# Design review: a minibinder against CheD

Target, the probable chemoreceptor glutamine deamidase CheD: MMERQNIGIADMKLARGQGTLVTYALGSCIGICLWDPLLKIGALVHIMLPINMETNRTSPFKYADTGIRLTISKMEFMGAKRTRIIAKIAGGAKMFNVPANSNLGNIGQRNIESVHQVLRQEGIRLLKEDVGGSAARTLFFDVATGEGTVKIYGNVERKL

Starting design, a 90-residue minibinder: EKVELHLIAEFEDVDKDDIKEIMEDGVEVAKEYGAKSINILTKDGAYSKDLDEDEVKEVEEKELKAINKEVFKELAKKHKATAVQIFAEQ

The predicted pose of the binder on its target:
């Protein structure tokens, strides 16, 4: 039986060896796959906001910076090496909204930029991404192979 | 169709001292519309507050435009929000 684990908004799950991590409904949110290919340690985190400005930091996976950093720390505790960890990301769409003015307040784009910045700061290679646009995405991540699959409406699938 | 709301308001050039008051007012606006969270974006990053589950209401997708307009009015009038977006979750 193949194990499938669902990651909700502002949450993170780890798997080792095998299994599929999945997160649904990536509108402006970003799904971030992190993977140590040698040890087959994988994680999927679903962030909704860019840089965390909260002082108490009680919801780390809600934000790009604290979500990624804590996930890397947990992978390292399991034996992963930062220099081996690679990233694949999906999301950051501009969903249907009703802006009051011409200000393009685009949380999706801000999320993409923040994730790029944090991955760069942490020295994590970003191998593949499927970001932007206007369609919601489902992201599947296979921990054994490191393959990602992005699924959108209309039975369209893209490999990461 | 019914969705759950997250309110996101962007502000340019706000001080840290302003954030507390903006968040307090934002929480009251979020309660009024049953939003699951109120999120304040500045140039430096984001602040977020989740509402209690018993305060959260689903709304019809067709209402989102009207809600966005009213939320912007309430926050722009007092705190000069530069944009308001509604993020809906199914």
């Amino acid at each position: 039986m193949m194990e499938r684990q669902n990651i909700g908004i502002a949450d993170m799950k780890l798997a080792r060896g095998q299994g599929t991590l999945v997160t649904y409904a990536l509108g402006s949110c970003i799904g971030i796959c992190l993977w140590d290919p040698l040890l087959k340690i994988g994680a999927l985190v679903h962030i909704m906001l860019p840089i965390n400005m909260e002082t108490n930091r009680t919801s780390p996976f809600k934000y790009a910076d604290t979500g990624i950093r804590l996930t890397i720390s947990k992978m390292e505790f399991m034996g992963a090496k930062r220099t081996r960890i690679i990233a694949k990301i999906a999301g950051g769409a501009k969903m249907f909204n009703v802006p009051a003015n011409s200000n393009l307040g685009n949380i999706g784009q801000r999320n993409i930029e923040s994730v790029h910045q944090v991955l760069r700061q942490e020295g994590i290679r970003l191998l593949k991404e499927d970001v932007g646009g206007s369609a919601a995405r489902t992201l599947f991540f296979d921990v054994a192979t490191g393959e990602g699959t992005v699924k959108i409406y209309g039975n369209v699938e893209r490999k990461l | 169709e019914k969705v759950e709301l997250h309110l996101i308001a962007e502000f340019e050039d706000v001080d840290k001292d302003d954030i507390k008051e903006i968040m307090e007012d934002g929480v009251e606006v979020a309660k009024e519309y049953g939003a699951k969270s109120i999120n304040i974006l500045t140039k430096d990053g984001a602040y977020s507050k989740d509402l209690d589950e018993d305060e959260v209401k689903e709304v019809e997708e067709k209402e989102l435009k009207a809600i966005n307009k009213e939320v912007f009015k309430e926050l722009a009038k007092k705190h000069k929000a530069t944009a308001v977006q509604i993020f809906a979750e199914q």

The site on CheD consists mostly of loops. In the starting complex, binder strand 3 runs alongside the target loop from L49 to E54, forming backbone hydrogen bonds with it. Strands 1, 2 and 4 cover the hydrophobic target residues I9, C29, M48, L49 and I107, while helix 2 reaches target V98. Salt bridges join binder E10 to target R110 and binder D50 to target K62.

All structures and binding effects described here are computed, and none has been measured.

## Design 1: N68→F

Binder N68, on helix 2, rests against target V98, and the mutation replaces its amide with an aromatic ring. The change is predicted to be neutral, so the starting design remains the running best.

The new ring meets target F96 instead. Elsewhere, binder S48 loses its packing against target K62 and its backbone hydrogen bond to target Y63, and binder Q85 loses its hydrogen bond to target G105. These losses may offset whatever the aromatic pairing offers.

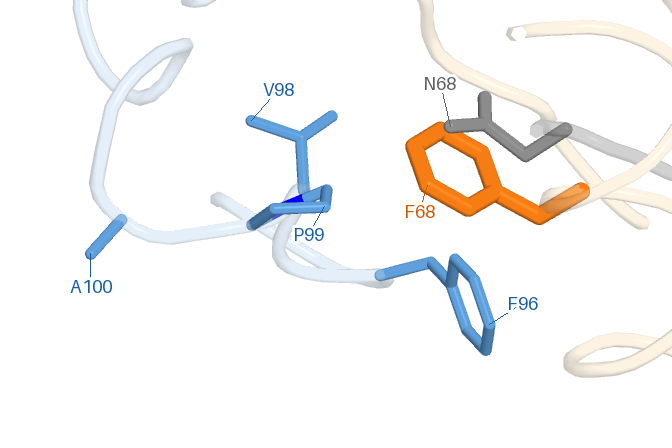
N68→F near target F96, V98, P99 and A100, with the old side chain in gray, the new one in orange and target residues in blue. The close-ups each come from a single predicted structure, whose polar contacts are dashed; the text goes by what most predictions agree on, which may be fewer bonds.

## Design 2: A46→Q + K65→R

Binder A46, on strand 3, tucks against target L49, P50 and Y63, while its backbone pairs with that of target I51 and M53. Binder K65, on helix 2, has no consistent contact with CheD. This design comes out far behind the running best in the prediction and is dropped.

The model finds no reliable placement for the binder. Glutamine may be too large for the space around the alanine methyl group, forcing the paired backbones apart, although an effect of K65→R cannot be excluded.

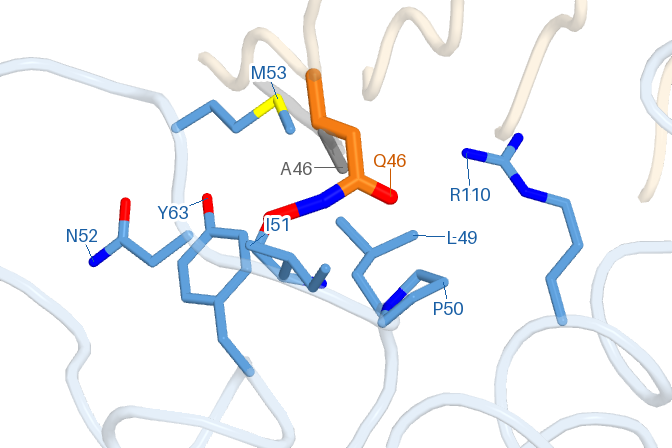
A46→Q with the target loop from L49 to M53 and target Y63 and R110.

## Design 3: L41→I + A46→L

Binder L41, on strand 2, lies against target I107 and R110, and binder A46 sits among target L49, P50 and Y63. Both replacements are hydrophobic. Together they are predicted to be strongly deleterious, and neither is kept.

The bound arrangement is too uncertain to show new contacts. Leucine at position 46 could crowd the target loop much as glutamine might, which would make size more important than polarity here. Isoleucine also branches closer to the backbone than leucine and may carry its own cost at position 41.

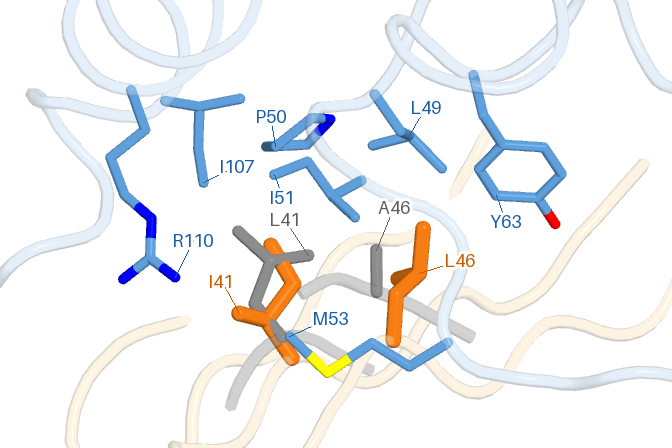
L41→I + A46→L among target L49, P50, Y63, I107 and R110.

## Design 4: S48→A

On strand 3, binder S48 touches and hydrogen-bonds to target K62, and its backbone bonds to target E54 and Y63. Alanine removes only the hydroxyl group. The mutation is predicted to weaken binding greatly, so serine stays.

No well-defined complex emerges, but the loss belongs to this single mutation. The hydroxyl's bond to target K62 probably helps hold strand 3 where its backbone can engage CheD.

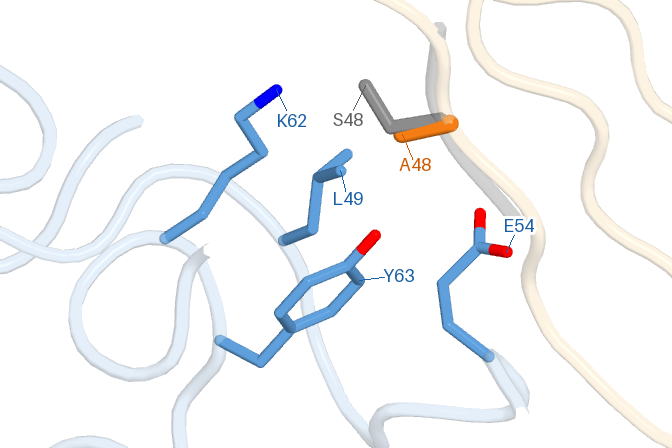
S48→A laid onto the earlier design's pose, beside target L49, E54, K62 and Y63.

## Design 5: A46→G + D50→E

Both mutations fall on binder strand 3. One removes the methyl group facing target L49, P50 and Y63, and the other lengthens the acid paired with target K62. The prediction puts this design about level with the running best, which stays in place.

Binder G46 gives up the side-chain packing but keeps the backbone bonds to target I51 and M53, and E50 preserves the salt bridge. Binder I8, N39 and L41 gain contacts with target M48, K62 and P50, respectively, while binder Y47 leaves target E54 and binder Q85 loses its bond to target G105. Backbone pairing therefore seems to matter more at position 46 than methyl packing does.

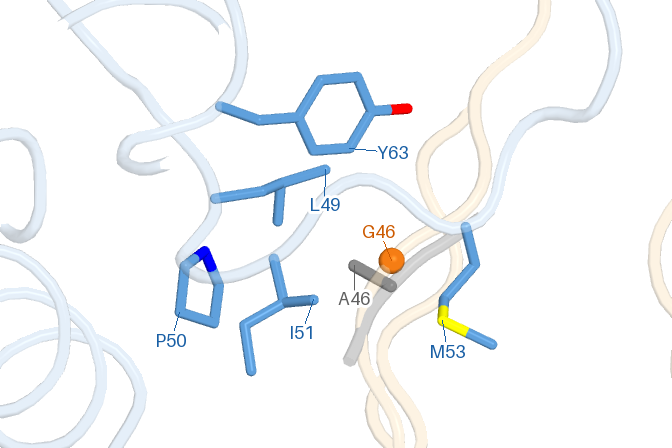
A46→G beside target L49, P50, I51, M53 and Y63.

## Design 6: N39→T + L41→I

On strand 2, binder N39 touches target L49, and binder L41 touches target I107 and R110. In the prediction, the double mutant scores far below the running best and is set aside.

Its position on CheD is unresolved. Both new side chains branch at the beta carbon, which generally suits a strand but may fit this surface poorly. L41→I is shared with design 3, making it a suspect, though neither design isolates it.

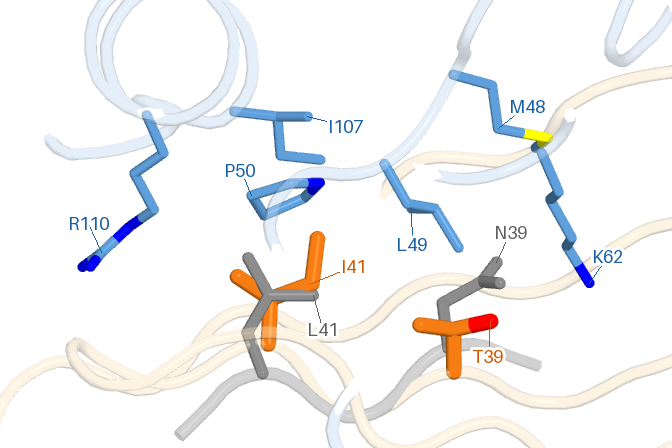
N39→T + L41→I with target M48, L49, P50, K62, I107 and R110.

## Design 7: D44→W

Binder D44 sits in the loop between strands 2 and 3, against target M53. Tryptophan puts a large aromatic surface in place of a small acid. It is predicted to be highly deleterious, and the running best is unchanged.

There is no dependable model of the new contacts. Aromatic rings often pack well with methionine, but aspartate often stabilizes turns, so the mutation may disturb the loop that positions strand 3. Simple crowding is also possible.

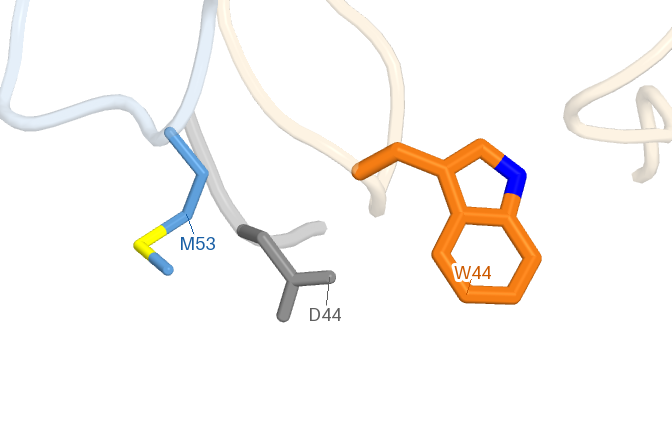
D44→W next to target M53.

## Design 8: A46→L + T82→S

Leucine again replaces the binder alanine facing target L49, P50 and Y63. Binder T82, on strand 4, only grazes target N103. The pair comes out far behind in the prediction and is not carried forward.

The binder cannot be placed with any certainty. Since T82→S is a modest change at a marginal contact, crowding by the leucine is the likelier cause, in line with design 3.

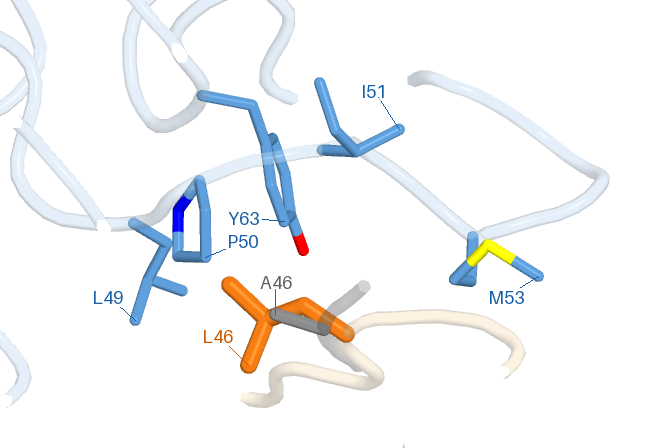
A46→L laid onto the earlier design's pose, with target L49, P50, I51, M53 and Y63.

## Design 9: N39→F + Q85→H

Binder N39 contacts target L49. Binder Q85, on strand 4, lies against target G105 and hydrogen-bonds to its backbone. Putting rings at both positions is predicted to weaken binding sharply, and the starting design remains the running best.

The prediction settles on no clear binding mode. Either ring might be too bulky or rigid to fit between the binder's sheet and the target loops, and their effects cannot be separated.

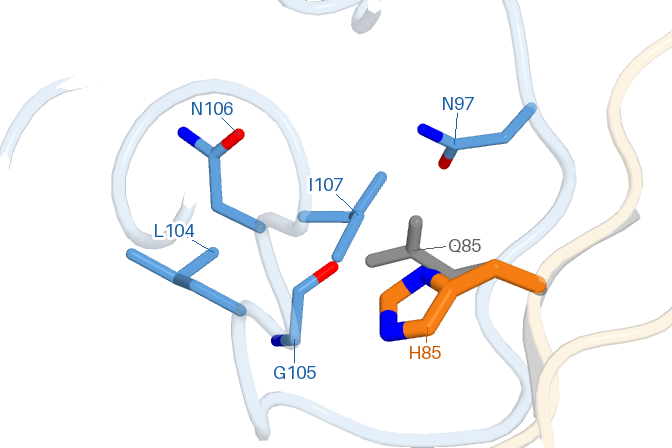
Q85→H laid onto the earlier design's pose, near target N97, L104, G105, N106 and I107.

## Design 10: Y47→D + S48→A

Binder Y47, on strand 3, covers target M53 and E54, while its neighbor S48 bonds to target E54, K62 and Y63. This design scores far below the running best in the prediction and is discarded.

The binder shifts, and neither new residue holds a lasting contact. Binder L41 leaves target R110, binder D44 leaves target M53, and binder Q85 trades its bond to target G105 for packing against target M95. S48→A alone could account for the loss, so the cost of Y47→D is unknown, although an acid near target E54 could be repelled.

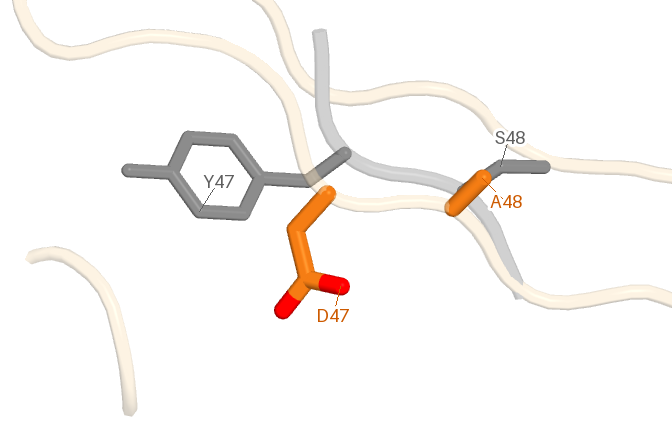
Y47→D + S48→A with the old binder laid onto the new pose and no target residue close enough to draw.

## Design 11: Y47→W + F72→H

The first mutation enlarges the binder ring lying on target M53 and E54. The second alters binder F72, a helix 2 residue without a regular target partner. The combination is predicted to be beneficial and becomes the running best.

Binder W47 keeps the tyrosine's partners, and H72 makes no stable contact. Binder L41 gains target P50 and loses target R110. The broader indole may cover the target methionine better, but the contacts do not clearly explain the gain, and neither mutation is tested alone.

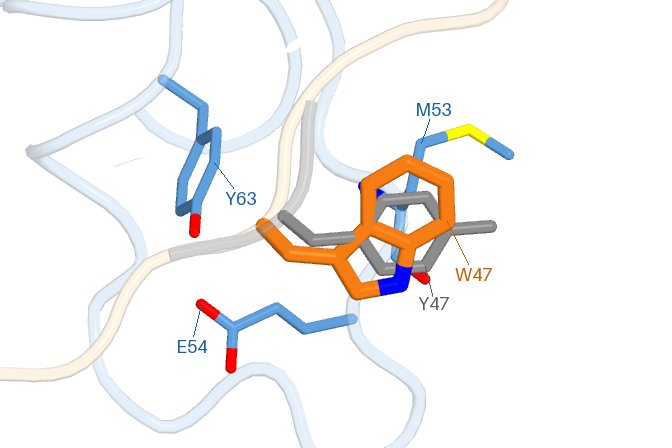
Y47→W beside target M53, E54 and Y63.

## Design 12: K16→L + A46→T

In the running best, binder K16 on helix 1 touches target M53. Binder A46 meets target L49 and Y63 and still pairs with the backbone of target I51 and M53. The two mutations are predicted to be severely deleterious, so design 11 stands.

No trustworthy bound structure results. Threonine is only moderately larger than alanine, but its branch sits right beside the pairing backbone. Crowding would fit the results with glutamine, leucine and glycine, though K16→L may also contribute.

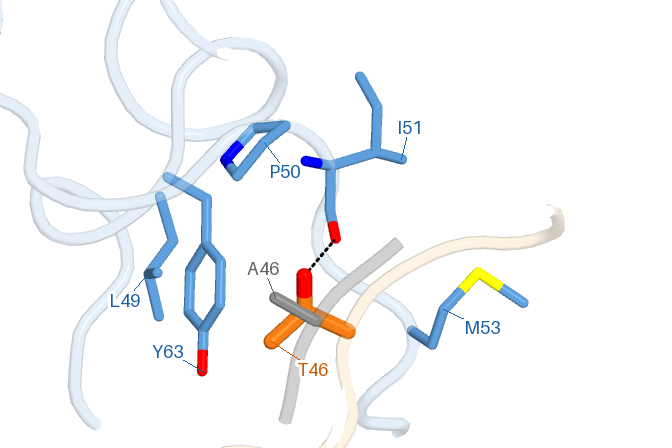
A46→T among target L49, P50, I51, M53 and Y63.

## Design 13: H79→R + F87→V

Binder H79 lies in a loop and has no persistent target contact. Binder F87, on strand 4, meets target I9 and C29 in the starting design but leans on target F96 in the running best. This design comes out ahead in the prediction, and both mutations are carried forward.

Binder V87 sits against target I9 and C29, while R79 finds no steady partner. Target F96 now meets binder K65 and N68 on helix 2, and binder L41 regains target R110. The smaller valine may leave room for the helix to engage the target ring, although an indirect contribution from H79→R remains possible.

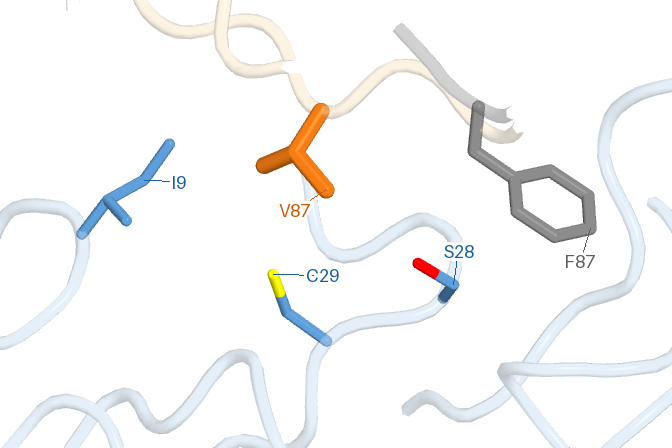
F87→V with the old binder laid onto the new pose, near target I9, S28 and C29.

## Design 14: L41→Y + E89→Y

Binder L41 now contacts target P50, I107 and R110. Binder E89, on strand 4, rests on target I9 and hydrogen-bonds to its backbone. With tyrosine at both positions, the design is predicted to weaken binding, and design 13 remains the running best.

Binder Y41 keeps target I107 and R110 but loses P50. Binder Y89 reaches target I9 and C29 without the hydrogen bond, and binder V87 loses both of those partners. Binder E12 also parts from target L104. The tyrosine at 89 may simply displace the valine from a patch it already covers, though either mutation could be responsible.

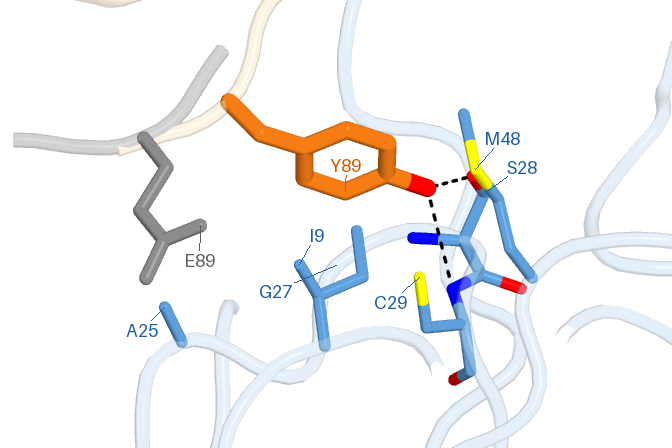
E89→Y with the old binder laid onto the new pose, near target I9, A25, S28, C29 and M48.

## Design 15: Q85→D

In the running best, binder Q85 lies against target I107 and no longer bonds to target G105. Aspartate shortens the side chain and adds a negative charge. The mutation is predicted to strengthen binding, making this design the running best.

Binder D85 forms a hydrogen bond to target S28. Binder L64 gains contact with target F96 and binder A83 with target I107, while binder E12 loses target L104. The short acid probably helps by finding a polar partner while letting the surrounding hydrophobic surfaces close together.

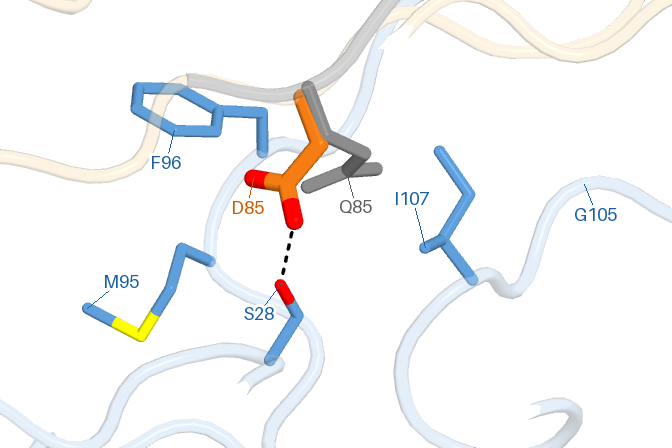
Q85→D with target S28, M95, F96, G105 and I107.

## The final design: Y47→W + F72→H + H79→R + Q85→D + F87→V

Design 15 is the best overall, scoring far above the starting design in the prediction, and its interface is modelled with confidence.

Final sequence: EKVELHLIAEFEDVDKDDIKEIMEDGVEVAKEYGAKSINILTKDGAWSKDLDEDEVKEVEEKELKAINKEVHKELAKKRKATAVDIVAEQ

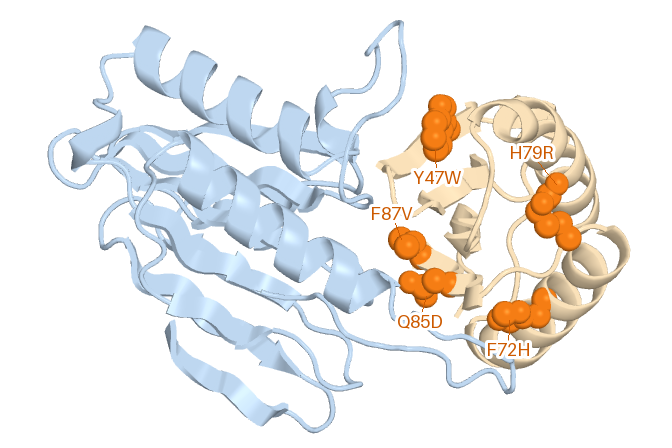
The whole final complex, with the target in pale blue, the binder in pale orange and side chains that differ from the start as orange spheres.

## What CheD wants from a binder

The predictions favor a strand that pairs closely with the target backbone at I51 and M53. Binder position 46 appears to need a very small residue: alanine fits, glycine is tolerated alongside D50→E, and every design with something larger falls far behind. The favored strand continues with an aromatic at 47 over target M53, serine at 48 bonding to target K62, and an acid at 50 pairing with the same lysine. Tryptophan at 47 is favored together with H72, which touches target V98 in the final model.

Across the rest of the sheet, the preferred design covers target M48, L49, P50 and I107 with binder H6, I8, N39 and L41, and pairs binder E10 with target R110. On strand 4, the predictions favor compact residues: aspartate at 85 for target S28, and valine at 87, tested only with H79→R, for target I9, C29 and M48. Binder L64, K65, N68 and I86 gather around target F96.

The clearest changes to avoid are removing the binder's S48 hydroxyl and replacing its D44 with tryptophan, each predicted to be very costly alone. Paired mutations also argue, less directly, against beta-branched or aromatic residues at binder positions 39 and 41, and against tyrosine at 89.